Nanobody side chains against a CoA-binding protein

The target was a CoA-binding protein, with this sequence: MSGFRNPDEQAIAEQLNRTRRIAVVGLSPKEGRPSHGVGAALKRLGFELTAVRPGSHEVMGVPAVPSLRDLNGPVDMAVVFRRPEHVAEVVDDAIAAGVPALWLQDGVIDRDAARRAVDAGLFVVMDRCIYRDGVPLMQADAN

The starting nanobody, numbered sequentially rather than by an antibody scheme, was: EVQLVESGGGVVQPGGSLRLSCVASRIDISLNKMAWYRQTPGNQRDWLATINPAGSIGYADSVKGRFTVSRDNAKNTVYLQMNSLRPEDTALYYCRDMDRHYWGQGTLVTVSS

In silico complex, binder last:
Amino acid sequence: MSGFRNPDEQAIAEQLNRTRRIAVVGLSPKEGRPSHGVGAALKRLGFELTAVRPGSHEVMGVPAVPSLRDLNGPVDMAVVFRRPEHVAEVVDDAIAAGVPALWLQDGVIDRDAARRAVDAGLFVVMDRCIYRDGVPLMQADAN
Amino acid sequence: EVQLVESGGGVVQPGGSLRLSCVASRIDISLNKMAWYRQTPGNQRDWLATINPAGSIGYADSVKGRFTVSRDNAKNTVYLQMNSLRPEDTALYYCRDMDRHYWGQGTLVTVSS
């Protein structure tokens, strides 16, 4: 049986160059949280953000919805800051919503769920930081 | 306008077969992830199958072994062959271009005796 492996750098660059609208799952308004810092960086870079956080209507000046199933418009990628035990649910939501790409941030690891997402046709990166490890690749591919 | 148009739905008895087609216009789907979904009233859409440009295919457990997705890039068309149909397969069936975020309008499949 094949396990999950991250895409190579060229595939990541190509995906990120097609990405404009990002749902940030677990976006936090607290400045000390990784999702806050990465969310702020993505916002500064010009990505259109939607927050996915139950019990909030707005996070960091962007609209919030309770789950990926509740998105109000198209989203190119979901960036996930959730504990590993919640990843399977997020994957199910992304598949149902037709989100084409998932980025599971540092320490967000569930290999079986990641494989299910790939099998459903999603582009998946796991256990990497989109800002640290992804964004620099866009410059090399853009010419 | 970009369109995805599903066809091939209809009424069929349990155990029967149907072949759905999804024809794309004003968009070249040969390089895109294409998927089939279905929806019953009052419920969320259920993913059924995805076919990637490189040819890899995934199926939901509920349809694995009964449904087959394929594509014909020369006709800009994706197919869903549905065999051994059951009453619970009754739904509105949608084609989706996952990369460009287009949905078709759906084609109705009714499975009843």

Every structure and every effect on binding described here was computed, and none was measured.

The first mutant had lysine in place of Asn52 and valine in place of Gly58, both in CDR2, and lysine in place of Arg96 in CDR3. It ranked far better than the starting nanobody, which could not be placed reliably on the target. Lys52 now hydrogen-bonded to the backbone of target Val118 and lay against target Asp119, as did Val58. Lys96 rested on Gly98, in a target loop, and hydrogen-bonded to its backbone. Lysine's flexible chain and compact charged tip suit exposed backbone carbonyls, though this mutant alone could not apportion credit among the swaps. With all three, it became the template, the design on which further swaps were made.

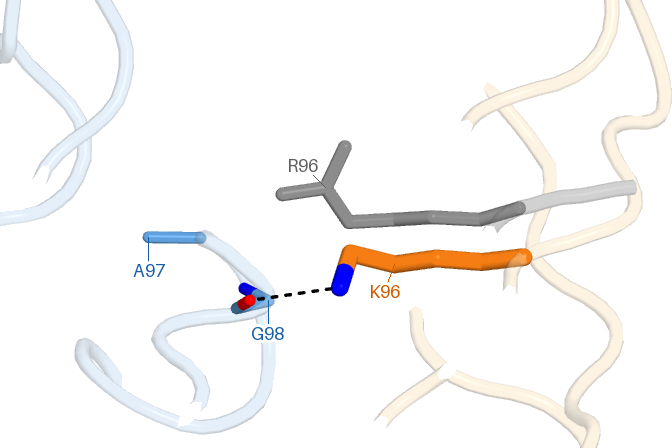
Lysine in place of Arg96 near target Ala97 and Gly98, with the old side chain gray, the new one orange and the target's residues blue. Dashes in these pictures mark polar contacts in a single prediction; the description keeps to bonds found in a majority of the models.

Next came leucine in place of Lys33 in CDR1, glutamine in place of Thr50, and tyrosine in place of His101. This mutant ranked far worse. In the template, Lys33 and Thr50 sat against target Gly121 and Ala120 respectively and hydrogen-bonded to their backbones. His101 bonded to target Arg21, Asp76 and the backbone of Val75, while touching Pro74, Val75 and Pro100. The mutant docked differently: Leu33 grazed target Arg128, Gln50 bonded to Asp133, and Tyr101 lay against Ile109, Arg111, Met126 and Asp127. These new contacts apparently did not make up for the old site, and the template stayed.

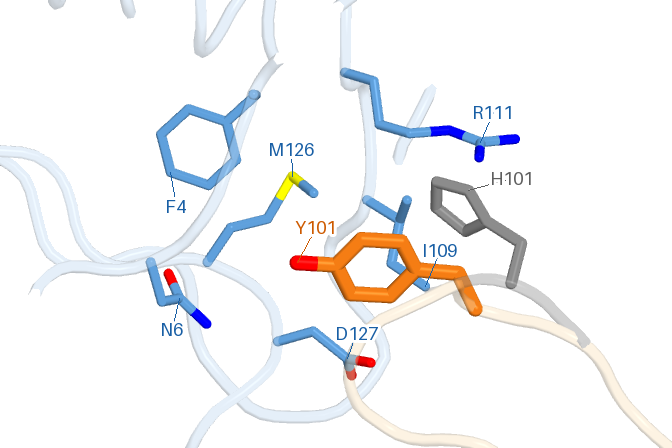
Tyrosine in place of His101, with the template superimposed on the mutant and target Phe4, Asn6, Ile109, Arg111, Met126 and Asp127 drawn.

Threonine in place of Lys33, together with tryptophan in place of Asp99, was predicted to be severely damaging. No dependable binding mode remained. Threonine is probably too short to reach the backbone of target Gly121 as lysine did. Asp99 had only brushed target Arg18 and Pro100, but tryptophan removed a negative charge near that arginine and added a large ring. Either swap could have been responsible.

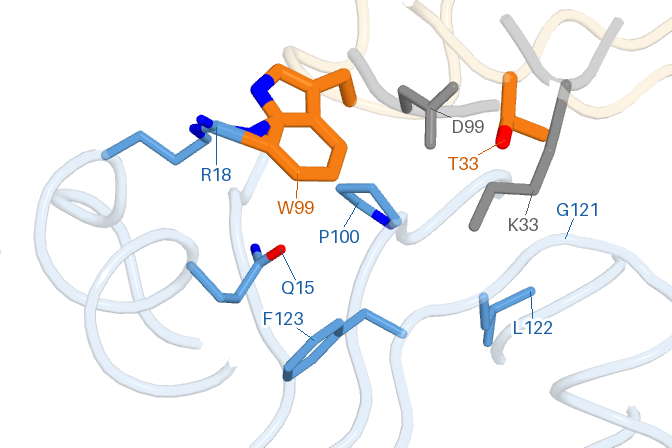
Threonine in place of Lys33 and tryptophan in place of Asp99, with target Gln15, Arg18, Pro100, Gly121, Leu122 and Phe123.

With leucine in place of Met98 and aspartate in place of Arg100, the nanobody ranked far lower. Both original CDR3 residues had been in only light contact, Met98 with target Pro100, Ala120, Gly121 and Leu122, and Arg100 with target Pro100. Yet the mutant had no convincing position on the target. Such faint contacts hardly explain that, although branching at 98 or the charge reversal at 100 might have disturbed the loop.

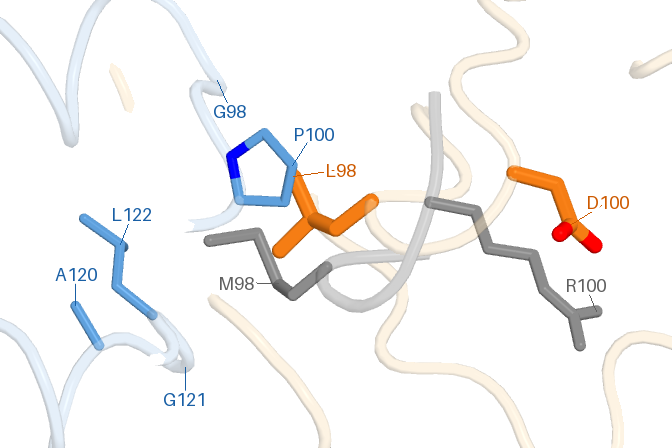
Leucine in place of Met98 and aspartate in place of Arg100, with target Gly98, Pro100, Ala120, Gly121 and Leu122.

Tyrosine in place of Lys52, as a single swap, was predicted to bind far worse. The lysine had bonded to the backbone of target Val118 and leaned on Asp119, at the end of a helix where free carbonyls and an acidic side chain tend to welcome positive charge. Tyrosine can donate a hydrogen bond, but it is neutral and rigid, and with it the docking became uncertain.

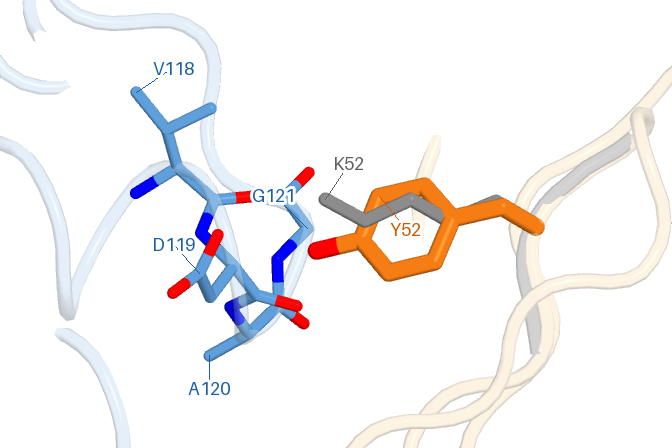
Tyrosine in place of Lys52, overlaid on the template's pose, with target Val118, Asp119, Ala120 and Gly121.

The next mutant combined serine in place of Thr50, phenylalanine in place of Met98 and serine in place of Arg100. It ranked far worse, and no trustworthy complex emerged. Serine kept the hydroxyl that Thr50 used to bond to the backbone of target Ala120, but lacked a methyl group that may have helped it fit there. Phenylalanine put a stiff ring where methionine had skimmed the surface around target Gly121, and Ser100 replaced a residue with little contact. The three effects could not be separated.

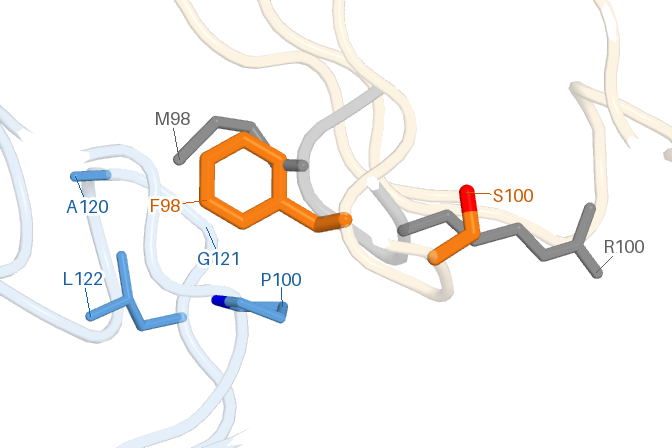
Phenylalanine in place of Met98 and serine in place of Arg100, with target Pro100, Ala120, Gly121 and Leu122.

Arginine in place of Lys52 was predicted to be strongly deleterious. The positive charge was retained, yet the nanobody no longer settled against target Val118 and Asp119 or reliably anywhere else. So charge alone was not enough. Taken with the tyrosine result, this suggested that the helix end accommodated lysine's small ammonium group better than a broad, flat one.

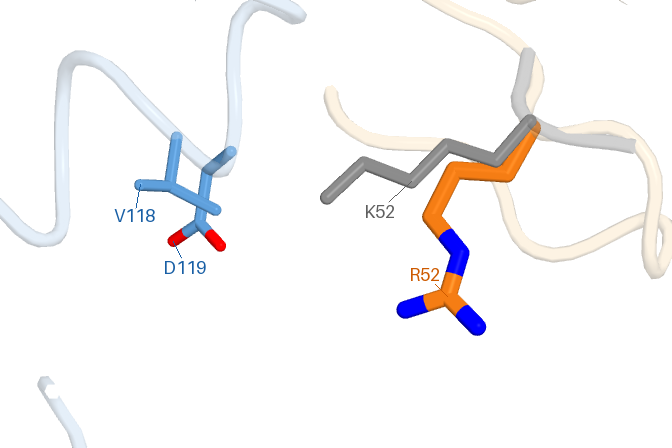
Arginine in place of Lys52, overlaid on the template's pose, with target Val118 and Asp119.

Glutamine in place of Lys96, paired with isoleucine in place of Met98, ranked far below the template. The placement was again unreliable. Glutamine is shorter than lysine and uncharged, so it may have been unable to keep the bond to the backbone of target Gly98. Isoleucine brought branching close to the nanobody's own backbone, where methionine had lightly touched the target's stretch from Ala120 to Leu122. Neither swap could be blamed individually.

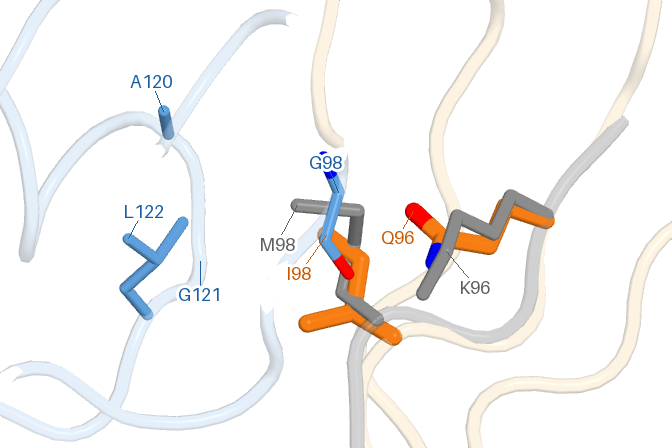
Glutamine in place of Lys96 and isoleucine in place of Met98, overlaid on the template's pose, with target Gly98, Ala120, Gly121 and Leu122.

Arginine in place of Lys96 restored the starting residue, and it was predicted to bind far worse. The hold on target Gly98 gave way to a complex that could not be modelled with confidence. This isolated one of the first mutant's swaps and showed that Lys52 and Val58 were not sufficient without Lys96. As at position 52, the backbone site seemed to need lysine's particular reach and shape.

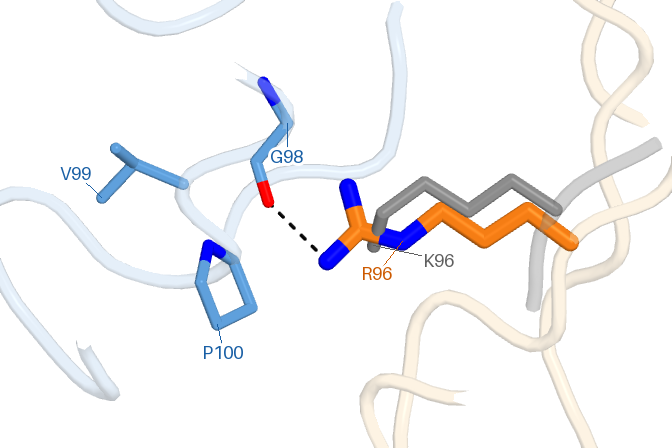
Arginine in place of Lys96, with target Gly98, Val99 and Pro100.

A mutant with asparagine in place of Thr50 and threonine in place of Val58 also ranked far lower, and its docking was left unresolved. Asparagine changed the geometry of the group that had bonded to the backbone of target Ala120. Threonine kept valine's shape but turned a methyl into a hydroxyl at the position that had rested on target Asp119. Either change might have loosened the fit of CDR2 on that helix.

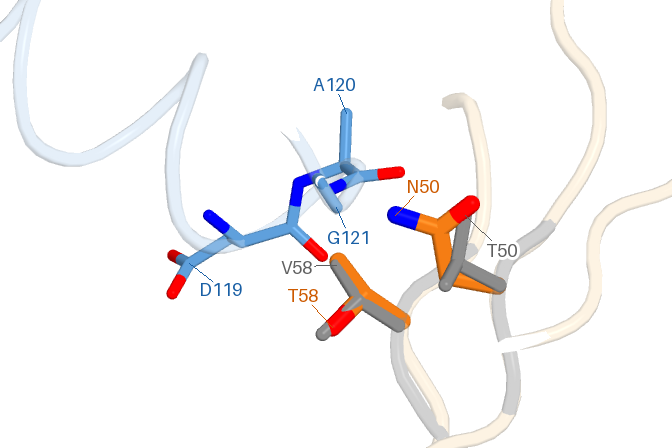
Asparagine in place of Thr50 and threonine in place of Val58, overlaid on the template's pose, with target Asp119, Ala120 and Gly121.

Tyrosine in place of Arg100 ranked better. Whereas the arginine had merely grazed target Pro100, the tyrosine lay against Arg18, on a target helix, and hydrogen-bonded to it. An aromatic ring with a hydroxyl is a good partner for arginine, and the swap also removed a positive charge from that neighbourhood. Both may have helped, and Tyr100 joined the template.

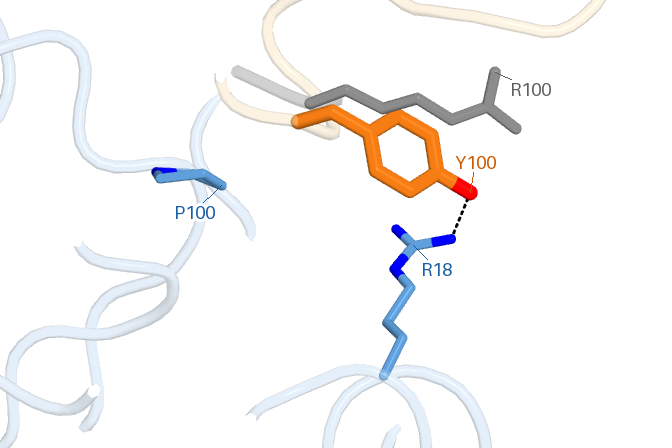
Tyrosine in place of Arg100, with target Arg18 and Pro100.

Lysine in place of Asp28 in CDR1, together with proline in place of His101, was predicted to be beneficial. Position 28 had no lasting contact with the target before or after. His101, in this template, lay against only target Pro74, whereas proline nestled against Pro74, Val75 and Pro100, a nonpolar patch well matched to its ring. The neighbouring contacts shifted too. Nanobody Tyr102 gained a hydrogen bond to target Arg21 and contact with Pro74, and the backbone of nanobody Asp99 bonded to target Arg18, while Tyr100 lost its hold on that arginine. The contacts pointed to proline, but an indirect effect of Lys28 was not excluded. Both swaps were carried forward.

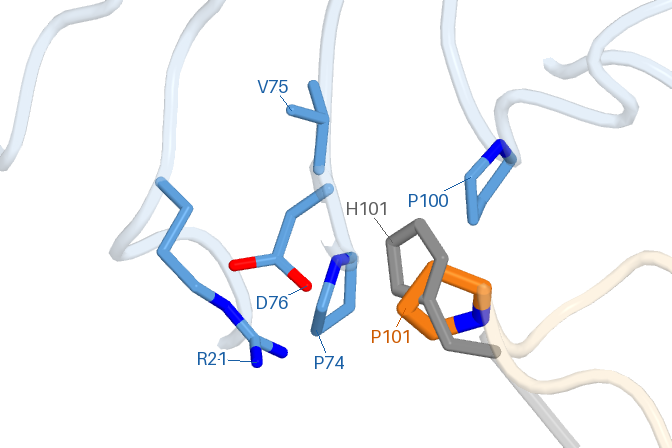
Proline in place of His101, with target Arg21, Pro74, Val75, Asp76 and Pro100.

With arginine in place of Thr50, the mutant was predicted to bind far worse. Threonine's bond to the backbone of target Ala120 was exchanged for one to the backbone of Asp119, and the arginine touched Ala120 and Gly121. The cost appeared nearby, where Lys52 lost its bond to target Val118, and both Lys52 and Val58 came away from Asp119. The long side chain had apparently made its own contacts by displacing its neighbours.

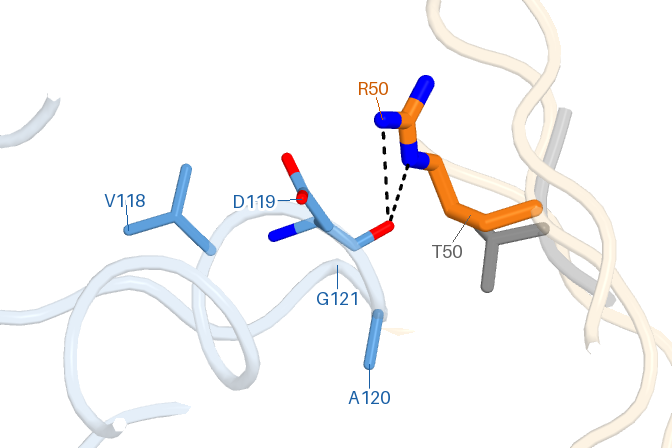
Arginine in place of Thr50, with target Val118, Asp119, Ala120 and Gly121.

Arginine in place of Lys33, combined with isoleucine in place of Tyr100, ranked far worse and yielded no credible binding mode. Lys33 had been bonded to the backbone of target Gly121, while Tyr100 by now only skimmed target Arg18, Gly98 and Pro100. That made Arg33 the likelier cause, in keeping with the results for arginine at 52 and 96, though it was not tested alone.

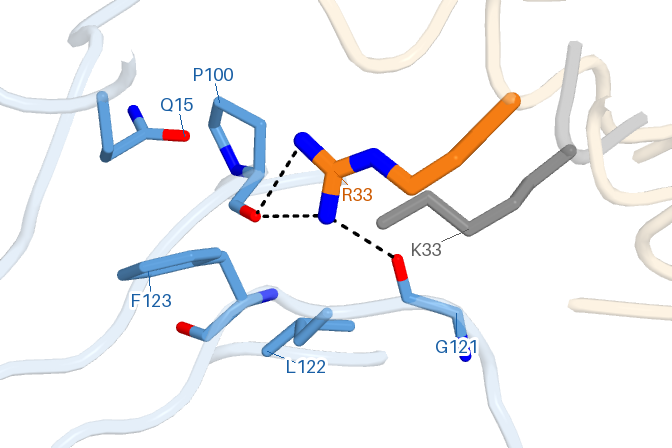
Arginine in place of Lys33, with target Gln15, Pro100, Gly121, Leu122 and Phe123.

Alanine in place of Pro101 ranked lower. It still touched target Pro74 and Pro100 but no longer reached Val75, and nanobody Tyr102 lost both its bond to target Arg21 and its contact with Pro74. Proline therefore seemed to do two jobs, covering the nonpolar patch and restraining the backbone so that the next residue was well positioned. It stayed in the template.

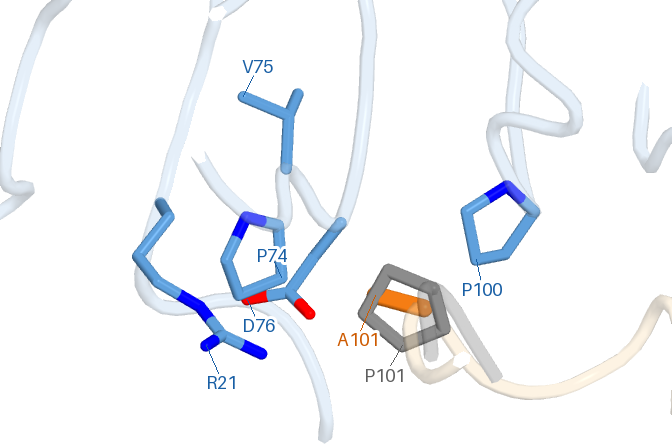
Alanine in place of Pro101, with target Arg21, Pro74, Val75, Asp76 and Pro100.

Valine in place of Tyr100 was predicted to be roughly neutral. Like tyrosine, it brushed target Gly98 and Pro100, though the faint contact with Arg18 disappeared, as did the bond from nanobody Asp99's backbone to that arginine. With Pro101 present, neither the ring nor that bond appeared essential. Since valine resembles isoleucine, this also strengthened the suspicion against Arg33. The template kept Tyr100.

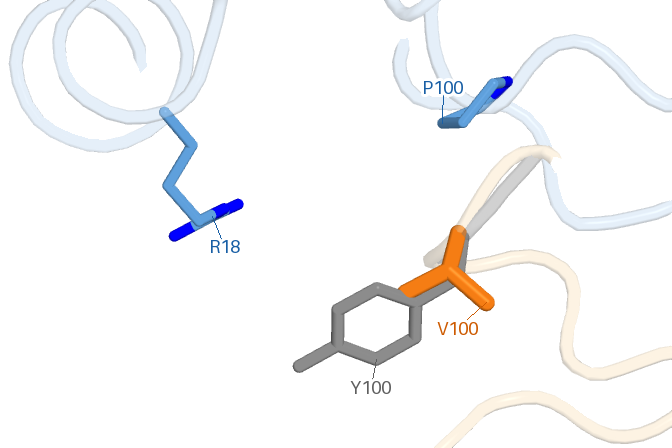
Valine in place of Tyr100, with target Arg18 and Pro100.

Glutamate in place of Val58 was predicted to be highly damaging. Valine had rested directly on target Asp119, so the swap would have put like charges side by side, close to where Lys52 bound. That repulsion plausibly explained why the mutant could not be docked with any certainty.

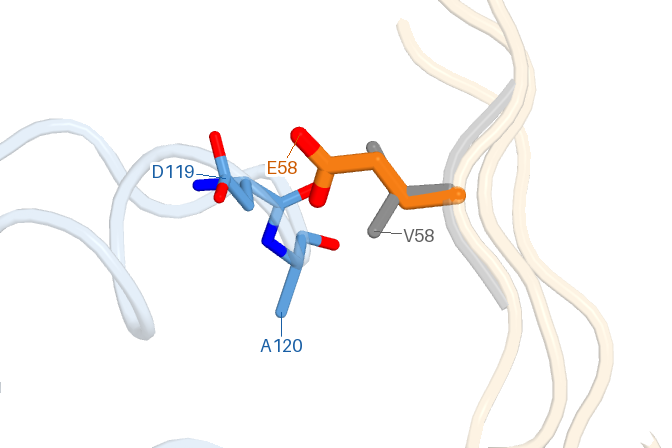
Glutamate in place of Val58, overlaid on the template's pose, with target Asp119 and Ala120.

The best design overall was thus the template carrying Lys28, Lys52, Val58, Lys96, Tyr100 and Pro101. It ranked far better than the starting nanobody and had a confidently predicted interface.

Its sequence was: EVQLVESGGGVVQPGGSLRLSCVASRIKISLNKMAWYRQTPGNQRDWLATIKPAGSIVYADSVKGRFTVSRDNAKNTVYLQMNSLRPEDTALYYCKDMDYPYWGQGTLVTVSS

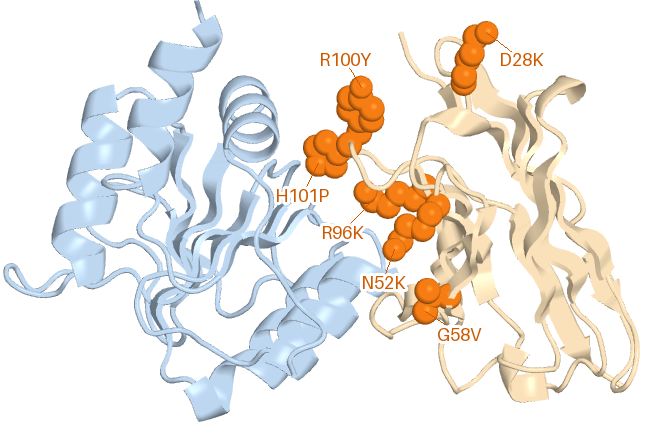
The whole final complex, with the target pale blue, the nanobody pale orange and the side chains that differ from the start as orange spheres.

What the predictions favored was a binder that read the target's exposed backbone. Nanobody Lys52, Thr50 and Lys33 bonded to the backbone of target Val118, Ala120 and Gly121 respectively, and Lys96 to that of Gly98. Single swaps supported lysine at 52 and 96 and the small threonine at 50, while the case for Lys33 rested on combined swaps. Position 58 favored a small nonpolar side chain against target Asp119. Proline at 101 suited target Pro74, Val75 and Pro100, apparently setting up Tyr102 to meet target Arg21, and position 100 then accepted tyrosine or valine.

The framework contributed as well, although it was never varied. Nanobody Tyr37 bonded to the backbone of target Ile95 and touched Ala96, Trp47 lay against target Ile95 and Ala120, and Gln44 bonded to target Arg69. Met98, against target Gly121, seemed safest left alone, since every mutant that changed it ranked far lower, always alongside other swaps. Above all, the predictions favored avoiding arginine as a stand-in for the backbone-binding lysines, bulk at 50, an aromatic ring at 52, and negative charge at 58 beside target Asp119.